# A nanobody against a GFA family protein

The site on this GFA family protein from Burkholderiaceae posed a mixed chemical problem. Greasy strand residues lay beside loops with exposed backbone and polar side chains, so a binder had to cover the nonpolar surface while leaving the polar groups with partners. Every structure and every effect on binding described here was computed by a prediction model, and none was measured.

The target sequence was: MDNTVYRGSCLCGGVKLSLAAGPLAVALCHCQHCQKQSGSAFSAAMIVPAAAVEIDGTLSEFIDTSDSGQAVSRRFCGVCGSPVQTASAATDAQGITVIKAGLMDLPSMPAPQMQIYCDRAVSWMPDLPGTARFDRMPPAAESPSKE

The starting nanobody was: QVQLVESGGGLVQAGGSLRLSCAVSGRTDDRALVGWFRQAPGKEREFVATIFWVFGFALYADSVKGRFTISRDTAKNMVFLQMNSLKIEDTALYYCAVALAGSGSSYSREDSYDYWGQGTQVTVSS

Computed backbone of the complex, before any changes:
């Protein structure tokens, strides 16, 4: 019944979120698509296991194309406009989804560990000590198979 | 609930190389970071390198950048630390550590990590 770790809602309350796990990562994304979609200098994103996410209410969807050329489903409350969730074929394949951190009930909004697309960050934004900064998406550090 | 077993430590001459391995067992779906810390005698434990498990993004302490490489093998639940160009100052007990989802303050702070191995000794001689 009650294994919820995080709760959140859209501005009007019509969409409610329950997360049964904390985030695997928290990132600020400075790409222009996230700036426009959030109406902010950046988007604060919680990367969570998709199976841990429960969303109650109705989401509207905009299919976008990211800077990397991939289709991105941007889901939001159609009543109040609050951005809620982002998903793509890549996140689906990894069993994860992206939840907009601004929806979390205070004081539980988690601090970011990394910032991506920093080559697009606004020049007036101060540095956030303790975050890893990447100009774009960093590559995965895979170990080669050994015989 | 999570067990960590380090291996690969030993004695090596300065300028040499060594590869550490960490076998991670238990909870896989909420594993946020898997990383390496080290503690030299008489010093506090310090951050070496970490990897975001799901994405494979690697992060390093400044003191090891360019010499050490962290990597993962998700199929084998393994994390590795390739240590090249070793210095006497790299002598330490090396710990593998896991941060679960939601543990997060900073990737480089030891209090962000929930589970720790027993450590493997690396000794660099001149």
């Amino acid at each position: 019944m009650d294994n919820t770790v995080y709760r959140g809602s859209c501005l009007c309350g019509g969409v409610k979120l329950s997360l049964a796990a904390g985030p695997l990562a928290v990132a600020l994304c400075h790409c222009q698509h996230c700036q426009k979609q959030s109406g902010s200098a950046f988007s604060a994103a919680m990367i969570v296991p998709a199976a841990a996410v429960e969303i109650d209410g109705t989401l509207s969807e905009f299919i976008d194309t990211s800077d990397s050329g991939q289709a991105v489903s941007r889901r939001f409350c159609g009543v109040c406009g609050s951005p809620v969730q982002t998903a793509s074929a890549a996140t689906d394949a990894q069993g994860i989804t992206v939840i907009k951190a601004g929806l979390m009930d205070l004081p539980s909004m988690p601090a970011p560990q990394m910032q991506i697309y920093c080559d697009r960050a606004v020049s007036w934004m101060p540095d956030l000590p303790g975050t890893a900064r990447f100009d774009r998406m960093p590559p995965a550090a895979e170990s080669p198979s050994k015989e | 609930q999570v067990q960590l077993v380090e291996s690969g430590g030993g004695l090596v001459q300065a300028g040499g190389s060594l590869r550490l391995s960490c076998a991670v067992s238990g909870r896989t779906d909420d594993r946020a970071l898997v990383g390496w810390f080290r503690q030299a005698p008489g010093k506090e434990r310090e951050f070496v390198a970490t990897i975001f498990w799901v994405f494979g993004f690697a992060l390093y302490a400044d003191s090891v950048k360019g010499r050490f490489t962290i990597s993962r093998d998700t199929a084998k639940n393994m994390v590795f630390l390739q240590m090249n160009s070793l210095k006497i100052e790299d002598t330490a007990l090396y710990y593998c550590a896991v941060a679960l989802a939601g543990s997060g303050s900073s990737y480089s702070r030891e209090d962000s990590y929930d589970y720790w191995g027993q450590g493997t000794q690396v000794t660099v001689s001149s």

Residues are numbered sequentially along each chain, without an antibody numbering scheme. The binder's CDR2 loop lay across the target's strands and ran alongside its C-terminal tail, with framework residues also meeting the tail and CDR1 and CDR3 near the target's L24. Each design was made from the working design, the best so far, and compared with it.

## CDR2 between the strands and the tail

Against the target, G56F made for a worse predicted binder. The binder's G56 had formed a backbone-to-backbone hydrogen bond with the target's A141, and phenylalanine kept that bond without adding any packing. Elsewhere, the binder's R19 lost its hydrogen bond to S143, R72 its salt bridge with E142, and F52 its contact with Q113. The ring may have disturbed the tail while offering nothing in return.

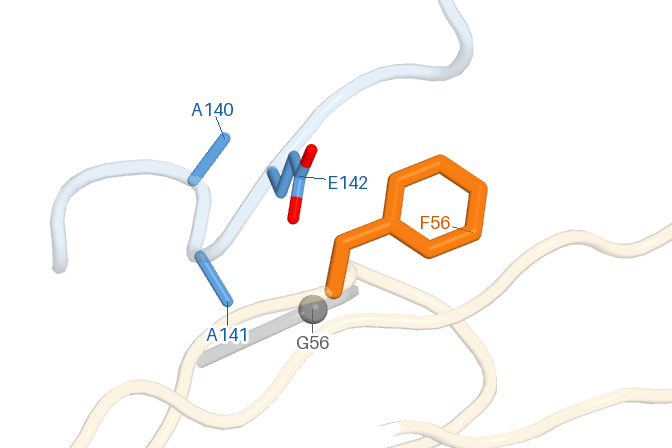
G56F near the target's A140, A141 and E142, with the old side chain gray, the new one orange and target residues blue. These views use one predicted model apiece and draw its polar contacts as dashes; the discussion ignores those that don't recur across predictions.

After F55Y and A58P, the predicted affinity was lower. The binder's F55 had rested against the target's I47, I96 and M114, and tyrosine held the isoleucines but lost the methionine. P58 settled against A141, which alanine had only grazed, and the binder's F57 reached P139. Those gains were not enough, though this design alone could not separate the replacements.

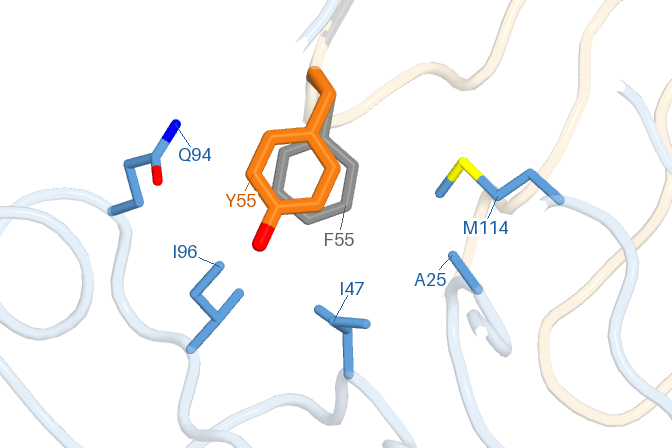
F55Y among the target's A25, I47, Q94, I96 and M114.

With G56M and F57L in place, the binder was predicted to match the working design. M56 kept the backbone bond and also leaned on the target's A141. L57 retained phenylalanine's contacts with M114 and P138 but traded M137 for F134. The binder's F55 shifted from I96 toward A25, while R19 and S71 let go of S143. Gains and losses may simply have cancelled.

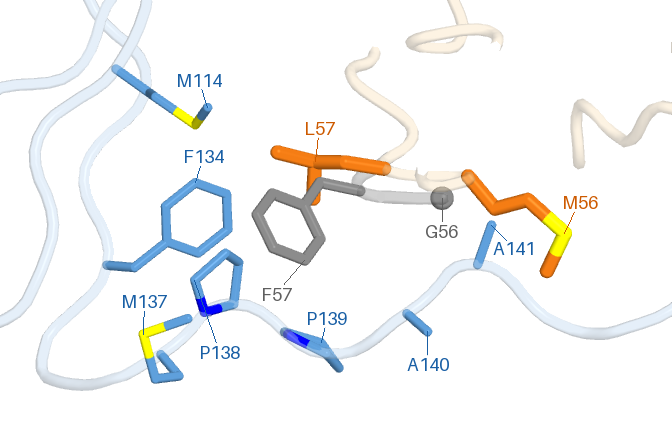
F57L and G56M beside the target's M114, F134 and M137 through A141.

F55Y alone made predicted binding weaker. Tyrosine again kept the target's I47 and I96 and lost M114. The binder's A101 also left G22, and a new salt bridge from R19 to the target's E147 did not compensate. Tyrosine differs from phenylalanine only by a hydroxyl, so the likely cost was fitting that polar group into a greasy patch.

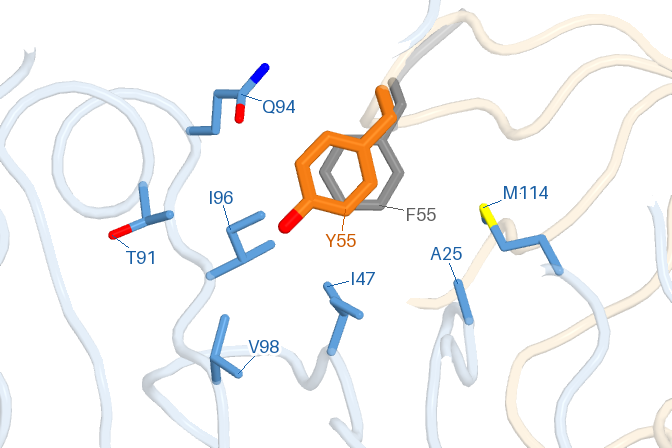
F55Y with the target's A25, I47, T91, Q94, I96, V98 and M114.

Once F55Y, G56Y and the CDR3 replacement S106T were made, the binder was expected to grip far more loosely than the working design. The model could no longer place it reliably, so its contacts could not be read. The binder's S106 had had no lasting partner. Adjacent tyrosines might have crowded CDR2, but the extra loss beyond F55Y could not be assigned.

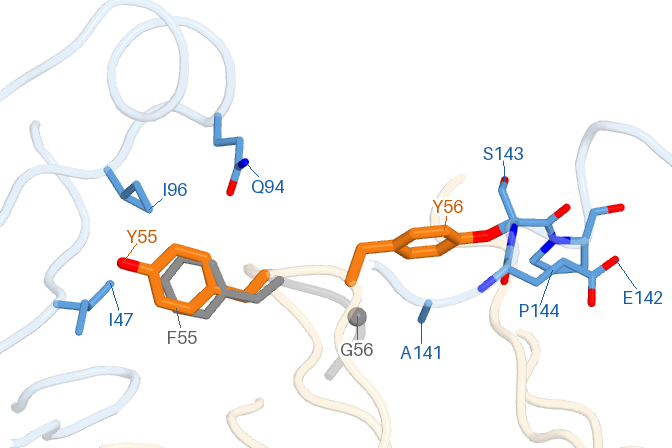
G56Y and F55Y near the target's I47, Q94, I96 and A141 through P144.

G56V made for a worse binder in the prediction. Valine kept the backbone bond to the target's A141 and added packing there, while the binder's F55 gained A25. However, R19 and S71 lost S143, and F52 lost Q113. Valine branches close to the backbone, which may have suited this stretch of loop poorly.

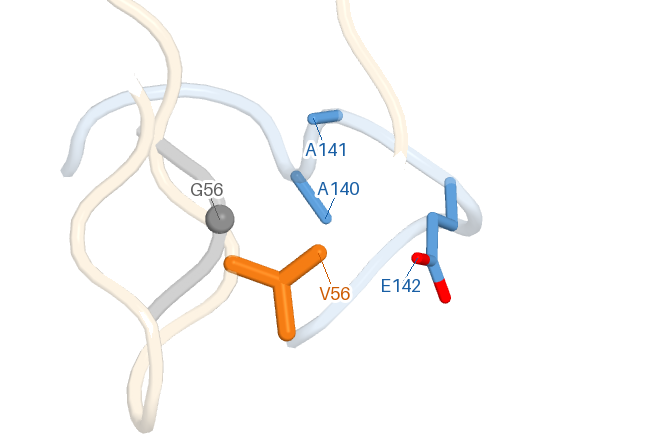
G56V beside the target's A140, A141 and E142.

## The area around L24 and the neighboring loops

After V54T in CDR2 and Y107I in CDR3, the computed affinity was lower. The binder's V54 had touched the target's L24 and I96 and made a backbone hydrogen bond to Q94. Threonine, similar in shape but polar, kept only I96. Y107 had lain against A132, whereas isoleucine merely brushed Q113, G130 and A132, and A101 also lost G22. Both replaced positions gave up contact, so either could have been responsible.

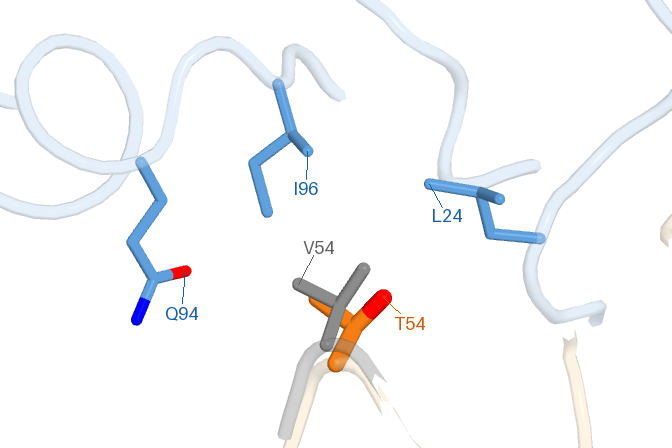
V54T with the target's L24, Q94 and I96.

With A101I and S106P in CDR3, the binder was predicted to fall far short of the working design. No dependable arrangement of the complex emerged. The small A101 had fitted against the target's G22 and L24, next to the backbone bond between the binder's G102 and the target's P23. Isoleucine may have been too bulky there, although proline could also have reshaped the loop.

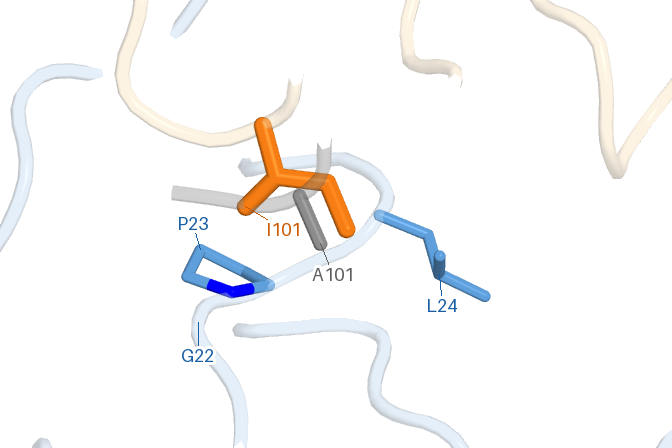
A101I beside the target's G22, P23 and L24.

A32M in CDR1 and F55V in CDR2 made predicted binding much weaker. The binder's A32 had sat against the target's L24, and F55 had spanned I47, I96 and M114. The new complex was too uncertain to interpret. Methionine might have lacked room, or valine might have been too short to reach the patch.

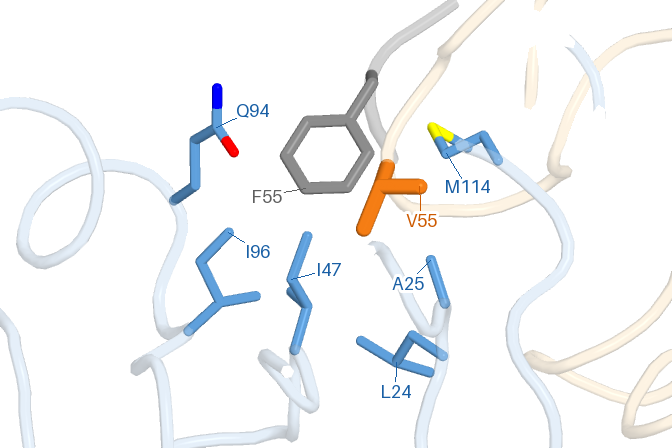
F55V among the target's L24, A25, I47, Q94, I96 and M114.

Once D30F, F55S and G56Y were made, the modelled grip was far looser than the working design's. Again the binder found no trustworthy position. Its D30 in CDR1 had only skimmed the target's L24. Serine removed the greasy side chain at 55 while tyrosine added bulk beside the tail, both plausible costs that this design could not disentangle.

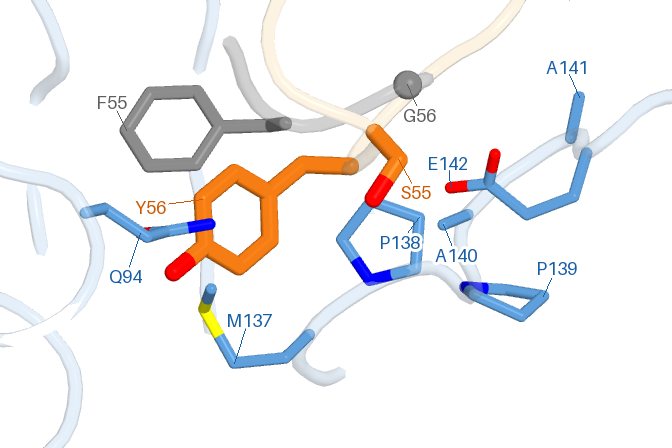
G56Y and F55S, laid onto the earlier design's pose, with the target's Q94 and M137 through E142.

## The strand at A132 and the start of the tail

Against the target, the CDR2 replacements V54F and L59Y made for an essentially unchanged predicted binder. F54 touched the target's L24, Q94 and I96 but lacked valine's backbone bond to Q94. Y59 kept leucine's contacts with A132 and F134, and both touched R133 and hydrogen-bonded to its backbone. The binder's F52 moved from A25 toward A132 and F134, F57 gained F134, and A101 lost G22. The interface seemed to have shifted without net benefit.

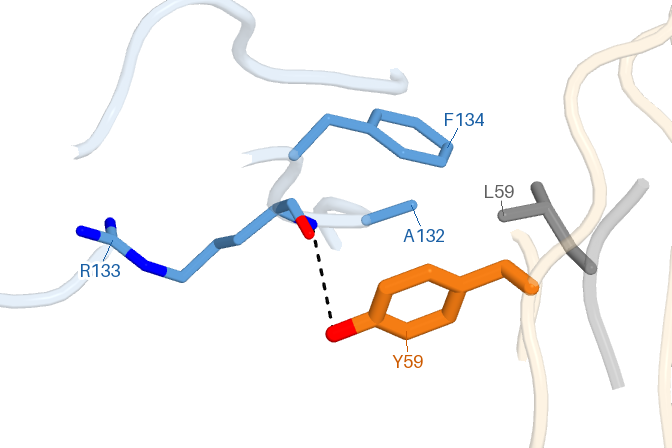
L59Y along the target's A132, R133 and F134.

After I51R in CDR2 and Y107M in CDR3, the predicted affinity was much lower. The binder's I51 had made only glancing contact with the target's A141, Y107 had covered A132, and the altered binder could not be placed with confidence. Position 51 usually points partly into a nanobody's core, so a charge there may have unsettled CDR2. Losing the ring at 107 could also have contributed.

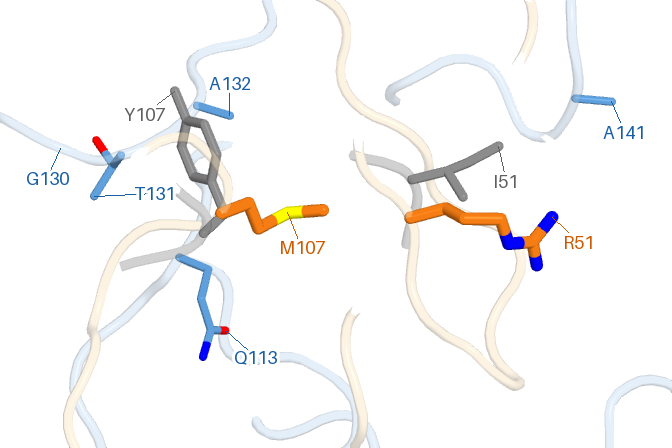
Y107M and I51R with the target's Q113, G130, T131, A132 and A141.

With F57W in place, the binder was predicted to outbind the working design. Tryptophan kept phenylalanine's contacts with the target's M114, M137 and P138, extended to I47, and hydrogen-bonded to the backbone of P138. The binder's V54 lost I96. A larger ring with an NH donor plausibly suited this meeting of methionines, proline and exposed backbone. F57W was carried forward into the working design.

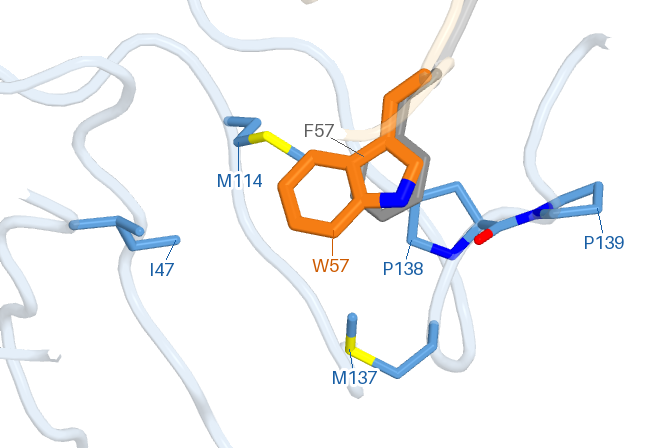
F57W among the target's I47, M114, M137, P138 and P139.

## CDR2, CDR3 and the CDR1 edge

F55L and S106P made predicted binding stronger. In the working design, the binder's F55 had touched the target's A25, I47 and I96, and leucine kept only I47. P106 just grazed G130, but its neighbor S105 now lay against Q113 and hydrogen-bonded to the backbone of A111. V54 gained contact with L24, while W57 lost its bond to P138.

Leucine kept position 55 nonpolar, and proline may have steadied CDR3 against the target, though neither was tested alone. The result also showed that S106P could be tolerated, turning suspicion toward A101I in their earlier pairing. Both F55L and S106P joined the working design.

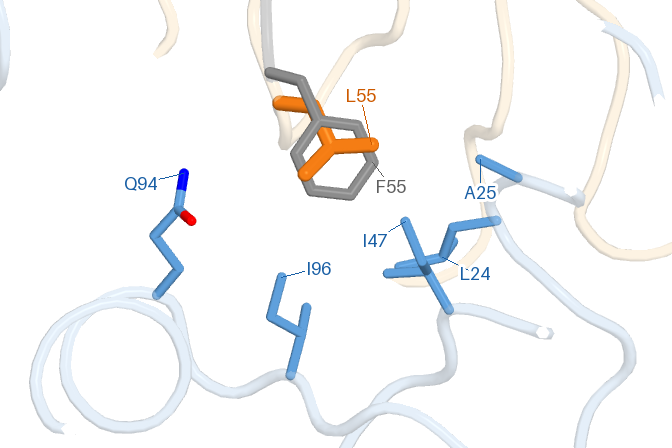
F55L with the target's L24, A25, I47, Q94 and I96.

Once G56L, S105F and S108D were made, the binder was expected to grip more tightly than the working design. The binder's S105 had touched the target's Q113 and bonded to the backbone of A111 and P112. Phenylalanine gave up those bonds but nestled among P23, A25, V26, P110 and Q113. L56 preserved the backbone bond to A141 and added packing against A140 and E142. D108, like the serine before it, had no consistent partner.

Elsewhere, the binder's V54 traded L24 for Q94 and I96, S71 gained S143, W57 lost I47, and Y107 lost T131. Burial of F105 was an attractive explanation, but L56 might also have helped, being flexible and branched farther out than valine. All three replacements were kept, with the credit unresolved.

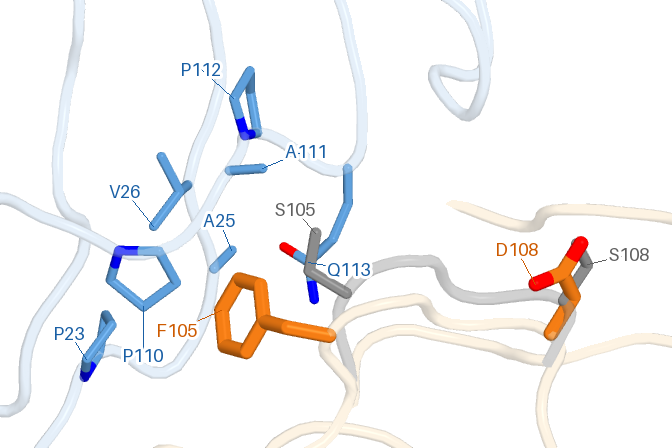
S105F and S108D, with the target's P23, A25, V26 and P110 through Q113.

D30G made for an unchanged binder, as far as the prediction could tell. Aspartate and glycine alike only brushed the target's L24, and the binder's W57 regained I47. This CDR1 side chain apparently contributed little, and the replacement was not kept.

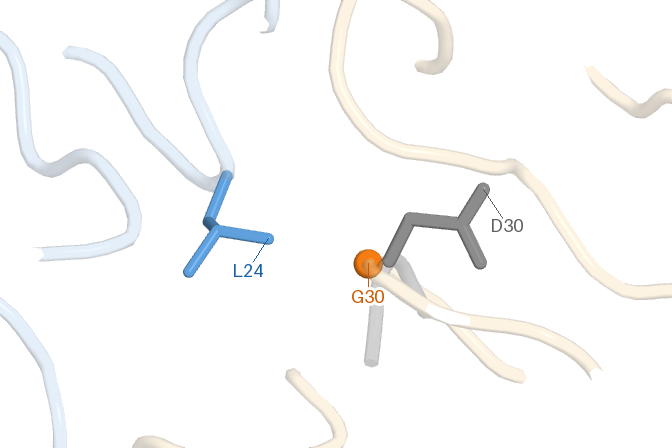
D30G near the target's L24.

## The whole interface

The best design carried F55L, G56L, F57W, S105F, S106P and S108D. It was predicted to bind far better than the starting nanobody, with a confidently modelled interface.

Its sequence was: QVQLVESGGGLVQAGGSLRLSCAVSGRTDDRALVGWFRQAPGKEREFVATIFWVLLWALYADSVKGRFTISRDTAKNMVFLQMNSLKIEDTALYYCAVALAGSGFPYDREDSYDYWGQGTQVTVSS

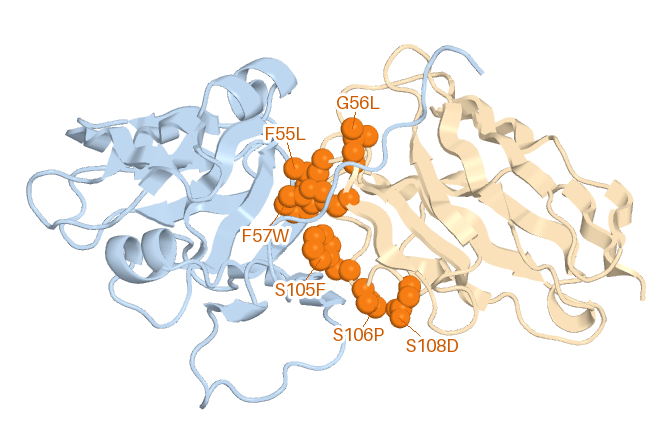
The final complex, with the target pale blue, the binder pale orange and side chains that differ from the start as orange spheres.

The predictions favored a nonpolar CDR2, with F52 over the target's A25, Q113 and M114, V54 at Q94 and I96, L55 at I47, and L59 at A132 and F134. Tryptophan at 57, against M114, M137 and P138, was the only gain isolated to one replacement. The target's tail was held by backbone bonds from the binder's 56 and 72, supported by framework residues such as S71 and T74. In CDR3, the best combination kept G102 bonded to the target's P23, put an aromatic ring at 105 between the P23 and P110 loops, and had proline at 106.

The clearest things to avoid were tyrosine at binder position 55 and phenylalanine or valine at 56, where leucine or methionine had been accommodated in combinations. On weaker evidence from combined replacements, the predictions also discouraged short side chains at 55, a polar one at 54, more bulk at 32 or 101, a charge at 51, and removal of the ring at 107.